The target is [Ribosomal protein bS18]-alanine N-acetyltransferase from Alkalimonas, and the sequence shown may be one domain of it.

Target sequence: MLTIKPLTAAQLPDILSIEQQAAFAPWSLALFESCLAEDYFNFVLWDKDKLCGYYLAQQVLDEASLFNIVVAPAEQGKGFGRTLLQHMLQQAKQQYCHQVWLEVRASNTAAIALYQSAGFELTGRRKNYYQSSAGADDALVMSLKLSVS

The starting binder is a nanobody, with residues numbered sequentially along the chain: QVQLVESGGGLVQAGDSLTLSCAASGRSILIYTMGWFRQHPGKEREFVASINGRTGSTYYADSVKGRFTISRDDVKNMVYLQMNSLKPEDTAVYYCAAGNWILGGDNAEYYYYWGQGTQVTVSS

A model of the two together, with the target as the first chain:
Amino acid sequence: MLTIKPLTAAQLPDILSIEQQAAFAPWSLALFESCLAEDYFNFVLWDKDKLCGYYLAQQVLDEASLFNIVVAPAEQGKGFGRTLLQHMLQQAKQQYCHQVWLEVRASNTAAIALYQSAGFELTGRRKNYYQSSAGADDALVMSLKLSVS
Amino acid sequence: QVQLVESGGGLVQAGDSLTLSCAASGRSILIYTMGWFRQHPGKEREFVASINGRTGSTYYADSVKGRFTISRDDVKNMVYLQMNSLKPEDTAVYYCAAGNWILGGDNAEYYYYWGQGTQVTVSS
């Protein structure tokens, strides 16, 4: 039984473990703690008692930004990334946001495909935004306009 | 929600160096793109430098590249602007700003919280 519930400090130990396993550039505890604030809307996906994934997002005025979305490696390939993304978009709609922003590494083809399938469009590119010993990677800025129904 | 207070401005001679500080309170600078902007008399604010709280990536306006350095101290919740080889053209009110993690950068529209500014005057 899948449920999506608010992310709290109680989940951070498990989230940090998943972040280390699944994320390309894992967030620190300090960064997660900084996002536990009222202008953020952060959620966890549960399958019964199993933490399957999470996202962290922020609303400023009538715009939302998706900052992190992660599915635990053992739970990937089950559509949970889409489940989390759709929940985030519905939360933004309920708060009367009319646009959602995100940033993604240009080489992250799976995430880009997910975002495009949800209607996100490329709106910008930052050349060599990410630096590593293997070279540089661009950041893509993508957006989705939310319809007023 | 975040309050920003700049300091370190003043009157200096061309060729001098000066360090501006921005003290942030209420929220961590890690959750913002932090920027420095400046406003010349009678002009609109212009971008100087930015640092992303998540990645640490820095960006500079062409007019200051190689002379100015943006940095931060996450423990003290401070942002700095080291200004070297100052020119009369650098005379302006300098503003610290906190903006959108994604959209912040050189566009002032995406900075939501601003300090009151500190005057820098460079005489020849």
């Amino acid at each position: 039984m899948l449920t999506i519930k608010p992310l709290t400090a109680a989940q951070l130990p498990d989230i940090l473990s998943i972040e280390q396993q699944a994320a390309f550039a894992p967030w620190s505890l300090a960064l997660f703690e900084s996002c536990l604030a009222e202008d953020y809307f952060n959620f966890v996906l549960w399958d019964k008692d199993k933490l399957c994934g999470y996202y962290l997002a922020q609303q400023v005025l009538d715009e939302a930004s998706l900052f992190n979305i992660v599915v635990a490696p053992a739970e990937q390939g089950k559509g949970f990334g889409r489940t989390l993304l759709q929940h985030m978009l519905q939360q933004a709609k309920q708060q009367y946001c009319h646009q959602v922003w995100l940033e993604v590494r240009a080489s992250n083809t799976a995430a880009i495909a997910l975002y495009q399938s949800a209607g996100f469009e490329l709106t910008g590119r930052r050349k060599n935004y990410y630096q590593s010993s293997a070279g540089a990677d661009d950041a893509l800025v993508m957006s989705l306009k939310l319809s007023v129904s | 929600q975040v309050q920003l207070v700049e300091s370190g401005g003043g009157l200096v001679q061309a060729g001098d160096s000066l360090t501006l500080s921005c003290a942030a309170s209420g929220r961590s600078i890690l959750i913002y793109t932090m920027g420095w902007f400046r406003q010349h008399p009678g002009k609109e604010r212009e971008f100087v430098a930015s640092i992303n709280g998540r990645t640490g990536s820095t960006y500079y306006a062409d007019s200051v590249k190689g002379r100015f350095t943006i940095s931060r101290d996450d423990v003290k919740n401070m942002v700095y602007l080291q200004m070297n080889s100052l020119k009369p053209e650098d005379t302006a009110v300098y503003y610290c700003a906190a903006g959108n993690w994604i959209l912040g950068g050189d566009n002032a529209e995406y900075y939501y919280y601003w300090g009151q500014g500190t005057q820098v005057t460079v005489s020849s």

Every structure and every binding effect described here is computed, not measured in an experiment.

## Mutant 1: L30H

Leu30 lies in CDR1 of the binder. What happens when the substitution L30H puts a histidine there?

Prediction: L30H is predicted to weaken binding, so the starting design stays the baseline. In the baseline, Leu30 makes only slight contact with the target's Ala30, Leu31 and Ser34. His30 makes equally slight contact with Ser28 and Leu31, while the binder's Asn52 gains a contact with the target's Tyr129. Histidine is more polar than leucine, which may suit the nonpolar alanine and leucine less well.

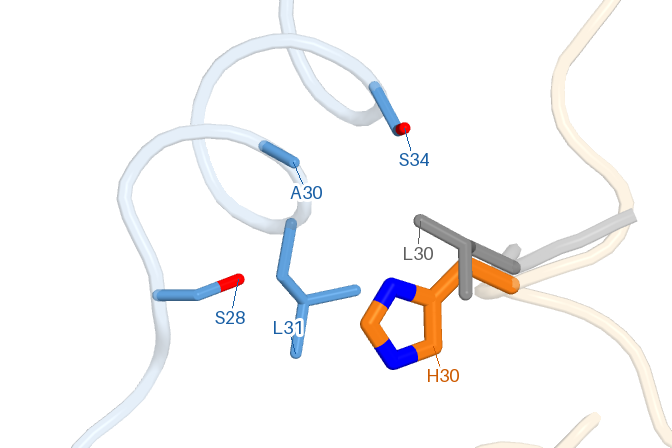
Close-up of L30H, with the old side chain gray, the new one orange and the target's Ser28, Ala30, Leu31 and Ser34 blue. These views use one predicted model apiece and draw its polar contacts as dashes; the discussion ignores those that don't recur across predictions.

## Mutant 2: S28K

Ser28 is also in CDR1. Does a long, positively charged lysine change anything?

Prediction: predicted binding is essentially unchanged, and the baseline is kept. Both Ser28 and Lys28 just graze the target's Ser34. The binder's Leu30 now rests against the target's Leu31, with no visible benefit. Lysine's charge finds no opposite charge among the contacts, which probably explains why it adds nothing.

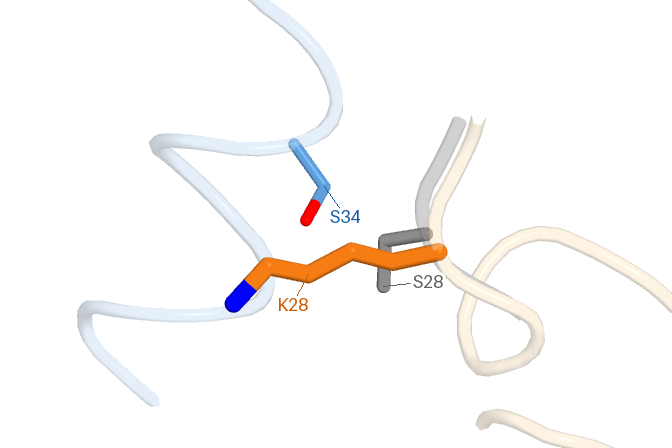
Close-up of S28K with the target's Ser34.

## Mutant 3: I102L

Ile102 belongs to CDR3. Leucine has the same number of atoms but branches differently. Is the substitution I102L neutral?

Prediction: it is disfavored by the calculation, and the baseline stands. Yet the contacts at this position are the same before and after: the target's Phe67, Trp101, Leu102 and Glu103, plus a hydrogen bond from the binder's backbone to Arg126. Leu30 and Asn52 of the binder even gain contacts, with the target's Leu31 and Tyr129. The contacts therefore don't explain the loss; the different side-chain shape is a possible cause.

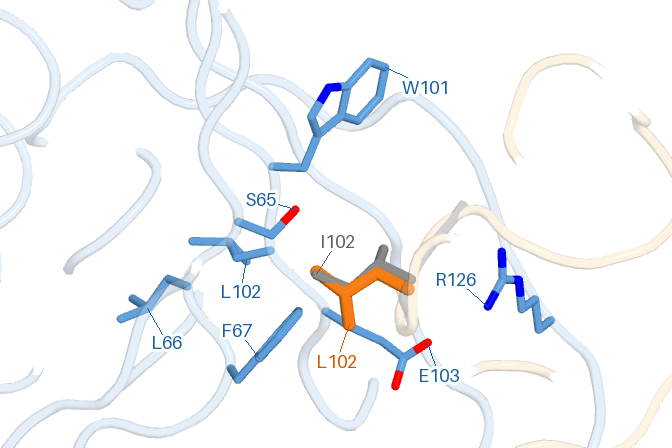
Close-up of I102L with the target's Ser65, Leu66, Phe67, Trp101, Leu102, Glu103 and Arg126.

## Mutant 4: G104Q

Gly104, in CDR3, has no side chain beyond a hydrogen. What does a polar glutamine do in its place?

Prediction: predicted affinity stays about level, and the baseline is unaltered. Glycine and glutamine alike make only marginal contact with the target's Arg126. Elsewhere, the binder's Arg27 gains a contact with the target's Ala37, and its Asn100 gains one with Phe67. The new side chain itself finds no substantial partner, in keeping with the flat result.

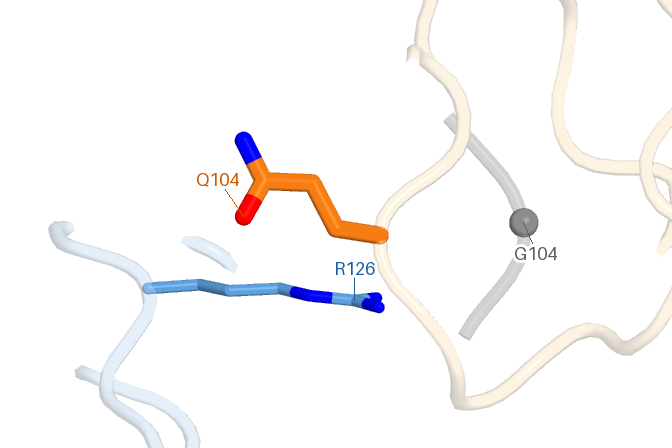
Close-up of G104Q, with the old binder laid onto the new pose, and the target's Arg126.

## Mutant 5: W101L

Trp101 of the binder is a large aromatic residue in CDR3. Can the smaller, nonaromatic leucine replace it?

Prediction: W101L comes out far behind in the prediction, and the baseline is retained. The binder's Trp101 lies against the target's Trp27, Leu31 and Phe67. For Leu101 the modelled placement is too uncertain for its contacts to be read. A likely reason for the large loss is that leucine is too small to cover the nonpolar surface the tryptophan occupies.

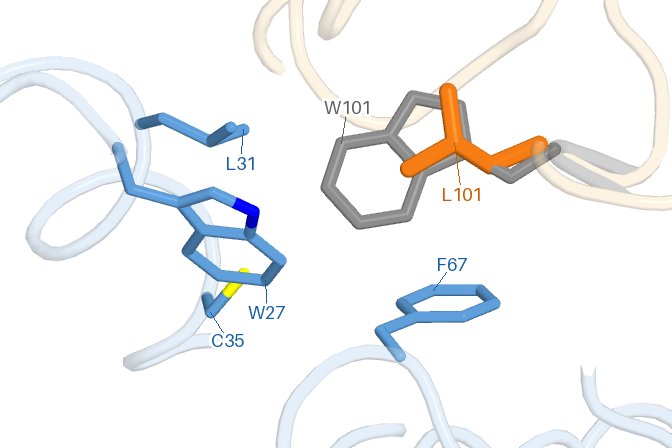
Close-up of W101L with the target's Trp27, Leu31, Cys35 and Phe67.

## Mutant 6: T55M

Thr55 sits in CDR2. Does a longer, nonpolar methionine serve better?

Prediction: the calculation sees no real difference, so the baseline keeps its threonine. Thr55 touches the target's Tyr129; Met55 touches both Tyr129 and Tyr130. The binder's Asn52 also gains contact with Tyr129, and its Ile102 with Ser65. More contact does not bring stronger predicted binding here, and the contacts don't show why.

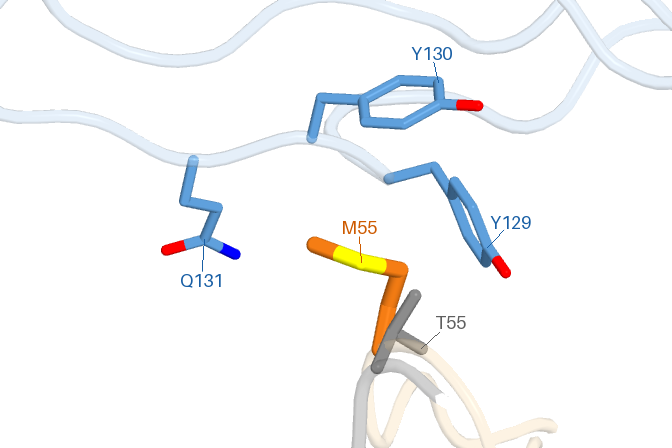
Close-up of T55M with the target's Tyr129, Tyr130 and Gln131.

## Mutant 7: Y110R

Tyr110 is in CDR3. What follows when it becomes a positively charged arginine?

Prediction: Y110R is predicted to strengthen binding, and it is carried forward into a new baseline. Tyr110 has no lasting contact with the target, whereas Arg110 forms a salt bridge with the target's Glu63. The binder's Ile102 also gains contact with Ser65. The pairing of opposite charges is the likely source of the gain.

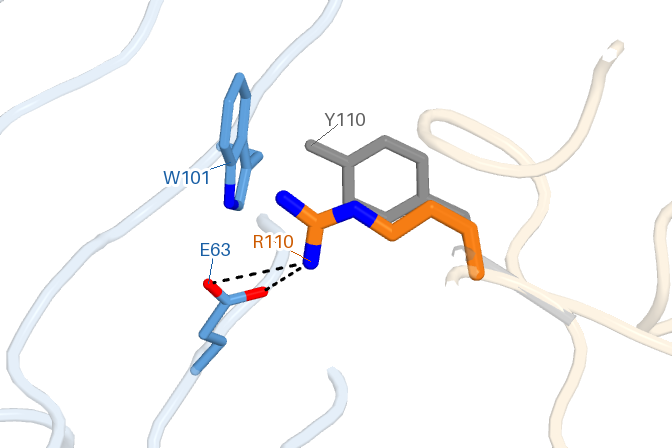
Close-up of Y110R with the target's Glu63 and Trp101.

## Mutant 8: W101L

With Arg110 now in the baseline, is the loss of the binder's Trp101 any easier to bear?

Prediction: W101L still comes out behind, this time plainly rather than by a large margin. Leu101 keeps the contact with the target's Phe67 but gives up Trp27 and Leu31. The binder's Ile102 also loses its contact with the target's Trp101, although Asn52 gains one with Tyr129. As before, leucine's smaller size probably leaves nonpolar surface uncovered. The baseline remains the Y110R design.

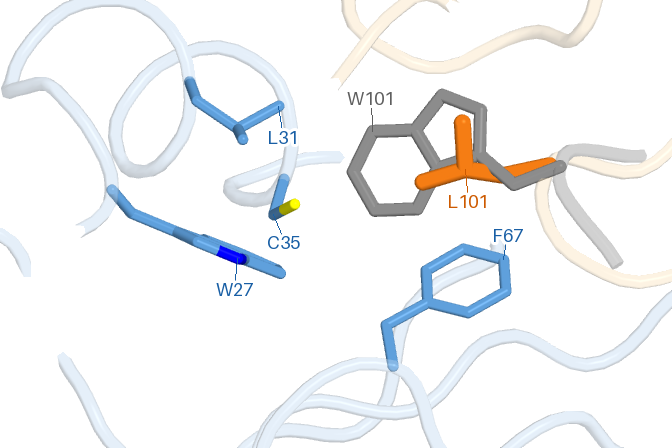
Close-up of W101L with the target's Trp27, Leu31, Cys35 and Phe67.

## Mutant 9: I102L

Does the new baseline tolerate leucine at position 102 of CDR3?

Prediction: predicted affinity falls again, and isoleucine stays. Both side chains touch the target's Ser65, Phe67, Trp101, Leu102 and Glu103, and the backbone hydrogen bond to Arg126 persists. The binder's Arg54 even gains a hydrogen bond to Tyr130. Once more the contacts give no reason, which leaves side-chain shape as a tentative one.

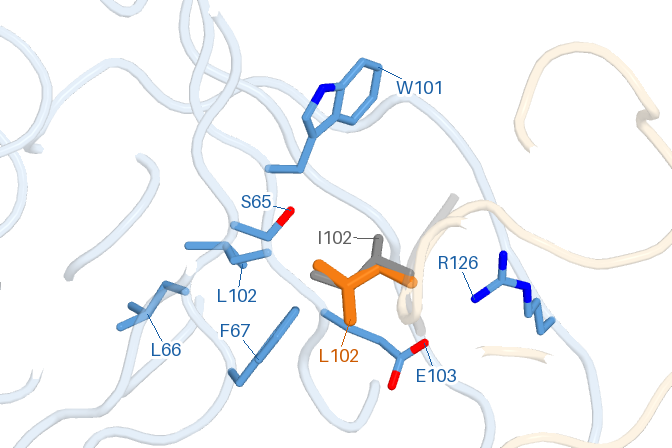
Close-up of I102L with the target's Ser65, Leu66, Phe67, Trp101, Leu102, Glu103 and Arg126.

## Mutant 10: L30Y

Histidine has been tried at position 30 of CDR1. How does tyrosine, larger and aromatic, fare?

Prediction: predicted binding is greatly reduced, and the baseline holds. Leu30 rests against the target's Ala30; Tyr30 shifts to Leu31. The binder's Ile102 loses its contact with Ser65. Tyrosine's extra size and its polar hydroxyl may both fit poorly here, but these small changes in contact don't account for so large a drop.

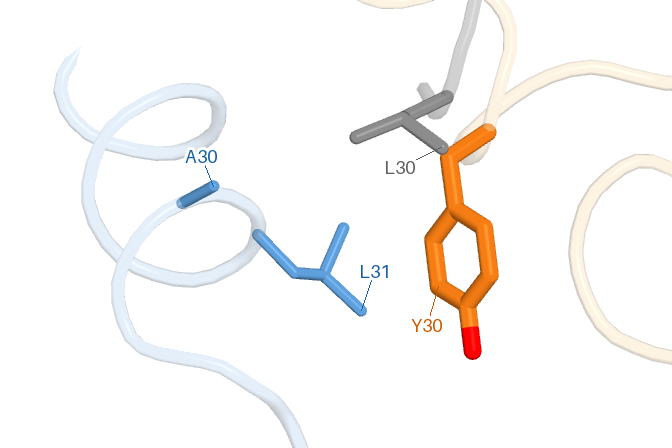
Close-up of L30Y with the target's Ala30 and Leu31.

## Mutant 11: I102W

If leucine falls short at position 102, could a much larger aromatic residue do better?

Prediction: I102W is predicted to weaken binding, so Ile102 remains in the baseline. Trp102 keeps contact with the target's Phe67, Leu102 and Glu103, and keeps the backbone hydrogen bond to Arg126. Its side chain adds a hydrogen bond to the backbone of Leu66, but contacts with Ser65 and the target's Trp101 disappear. Asn52 gains contact with Tyr129, while the binder's Arg54 loses its salt bridge with Glu103. Tryptophan may simply be too bulky for this site.

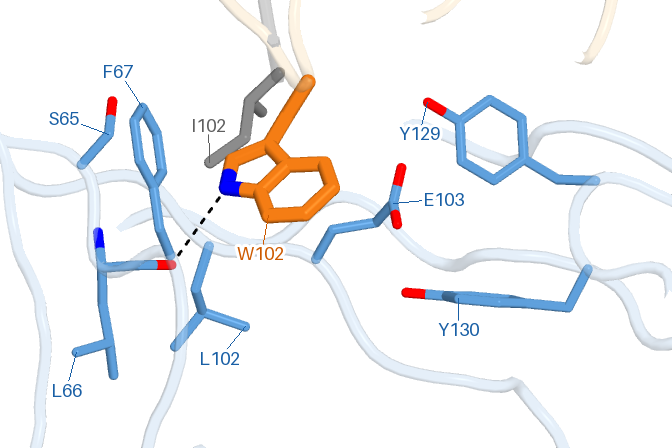
Close-up of I102W with the target's Ser65, Leu66, Phe67, Leu102, Glu103, Tyr129 and Tyr130.

## Mutant 12: L103I

Leu103 is the next residue along CDR3. Does the exchange of leucine for isoleucine matter here?

Prediction: predicted binding is unchanged, and so is the baseline. Both residues lie against the target's Trp101. The two side chains are alike in size and polarity, which fits the neutral outcome.

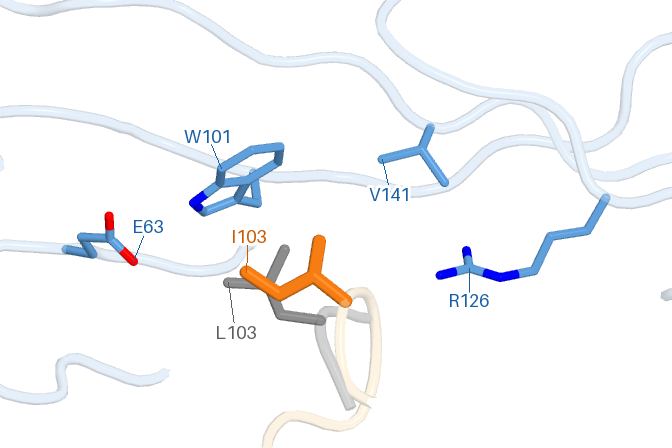
Close-up of L103I with the target's Glu63, Trp101, Arg126 and Val141.

## Mutant 13: T55Y

Position 55 in CDR2 faces another test. Does a large aromatic tyrosine help?

Prediction: T55Y comes out level with the baseline, which is kept. Thr55 makes only slight contact with the target's Tyr129, while Tyr55 reaches Ala25, Tyr129 and Tyr130. Asn52 of the binder also gains contact with Tyr129. As with methionine, the added contact earns no predicted gain, for reasons the contacts leave open.

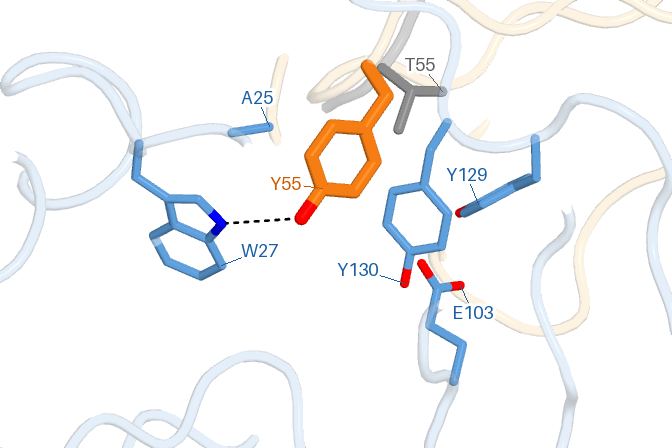
Close-up of T55Y with the target's Ala25, Trp27, Glu103, Tyr129 and Tyr130.

## Mutant 14: R110L

What if Arg110 in CDR3 gives way to an uncharged, nonpolar leucine?

Prediction: R110L is disfavored by the calculation, and the baseline keeps arginine. Arg110 holds a salt bridge with the target's Glu63; Leu110 has no lasting contact with the target. A new hydrogen bond between the binder's Arg54 and Tyr130 doesn't make up the difference. The likely cause is the loss of the positive charge opposite Glu63.

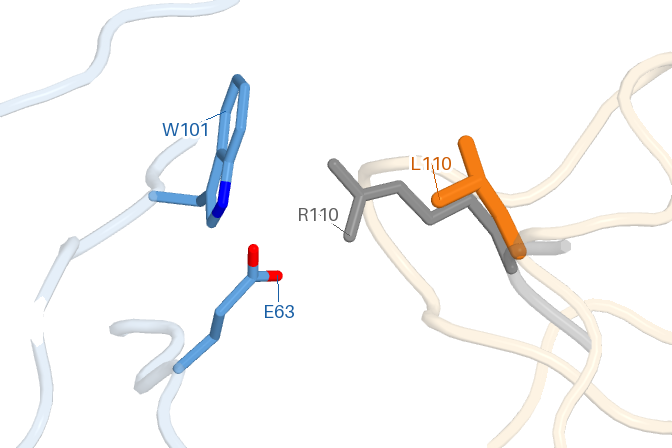
Close-up of R110L with the target's Glu63 and Trp101.

## Mutant 15: L103G

Isoleucine can stand in for Leu103. Can glycine, with almost no side chain?

Prediction: there is again no clear change in predicted affinity, and the baseline stays put. Leu103 lies against the target's Trp101, whereas Gly103 merely brushes Glu103, Arg126 and Val141. The backbone hydrogen bond from the binder's Ile102 to Arg126 also vanishes. That these losses cost nothing suggests that the side chain at 103 contributes little.

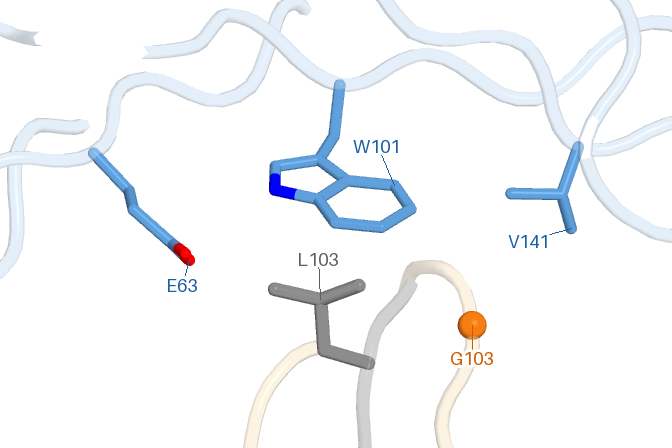
Close-up of L103G with the target's Glu63, Trp101 and Val141.

## Mutant 16: N52S

Asn52 is in CDR2. What does the shorter, still polar serine do?

Prediction: N52S is favored by the calculation and joins Y110R in the baseline. Asn52 forms a hydrogen bond to the target's Tyr129; Ser52 keeps that bond and also rests against the same tyrosine. Meanwhile the binder's Arg54 loses contacts with Trp27 and Leu31. Serine's smaller size may suit the site, but the contacts alone don't settle why it does better.

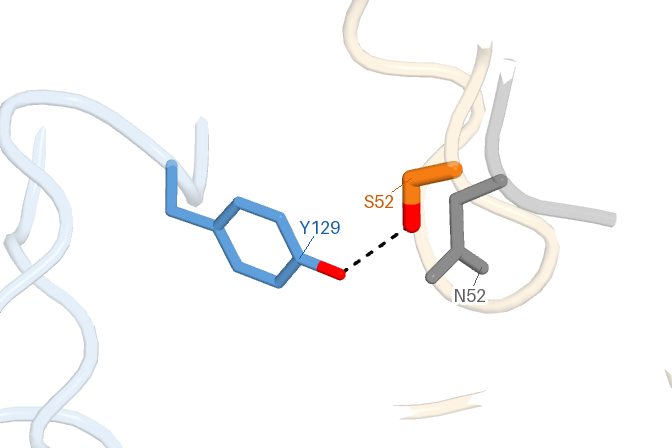
Close-up of N52S with the target's Tyr129.

## Mutant 17: G105L

Gly105 is in CDR3. Is there anything to gain from a nonpolar leucine?

Prediction: predicted affinity rises, and G105L is carried forward with Y110R and N52S. Gly105 has no lasting contact with the target, and Leu105 only skims Arg126. So slight a contact doesn't explain the gain.

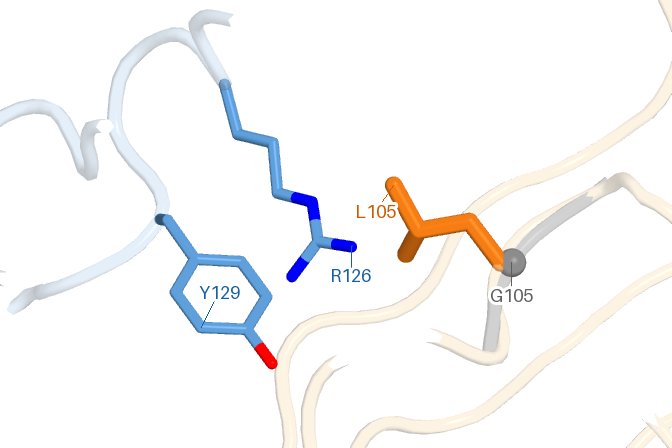
Close-up of G105L with the target's Arg126 and Tyr129.

## Mutant 18: R110K

Lysine is positively charged like arginine. Can it take over at position 110 of CDR3?

Prediction: predicted binding holds steady, and arginine is retained. Both residues form the salt bridge with the target's Glu63, although lysine gives up arginine's contact with the target's Trp101. The shared positive charge probably matters more than that extra contact.

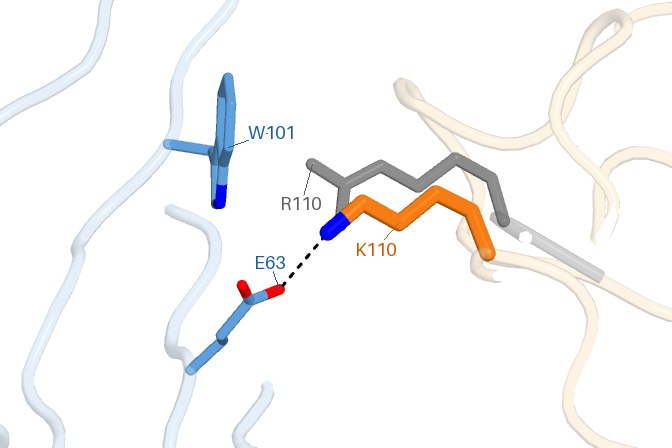
Close-up of R110K with the target's Glu63 and Trp101.

## The best design

The overall best is the last baseline, which carries Y110R, N52S and G105L. It comes out far ahead of the starting design in the prediction: QVQLVESGGGLVQAGDSLTLSCAASGRSILIYTMGWFRQHPGKEREFVASISGRTGSTYYADSVKGRFTISRDDVKNMVYLQMNSLKPEDTAVYYCAAGNWILGLDNAERYYYWGQGTQVTVSS

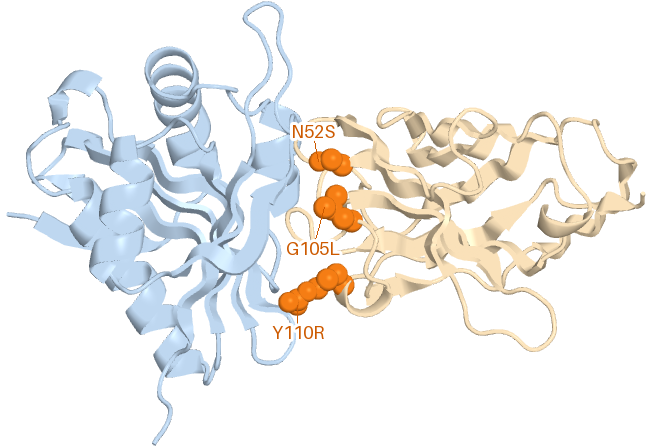
The whole final complex, with the target pale blue, the binder pale orange and the side chains that differ from the start shown as orange spheres.

## What this target wants from a binder

The predictions favor a large aromatic residue at binder position 101, where tryptophan covers the target's Trp27, Leu31 and Phe67; leucine loses out twice. Position 102 favors isoleucine over both leucine and tryptophan, though contacts explain this only in part. Position 30 favors leucine; histidine and tyrosine both do worse there.

Position 110 calls for a positive charge facing the target's Glu63. Arginine and lysine perform alike, while tyrosine and leucine fall behind. At 52, small, polar serine is preferred to asparagine beside Tyr129. Leucine is preferred to glycine at 105, but on a single comparison and without a clear reason.

Positions 28, 55, 103 and 104 tolerate the changes tried, so extra bulk or contact there promises little. In the final model, the binder's Arg27 pairs with the target's Asp39 and its Arg54 with Glu103, while Ile31, Ser57 and Tyr112 also touch the target. None of these five was varied, so their importance remains open.

What the predictions advise against is shrinking Trp101, reshaping Ile102, replacing Leu30 with the larger or more polar residues tried, or removing the charge at 110. They also caution against counting contacts as proof of a better binder: several mutants gain contacts with no predicted benefit.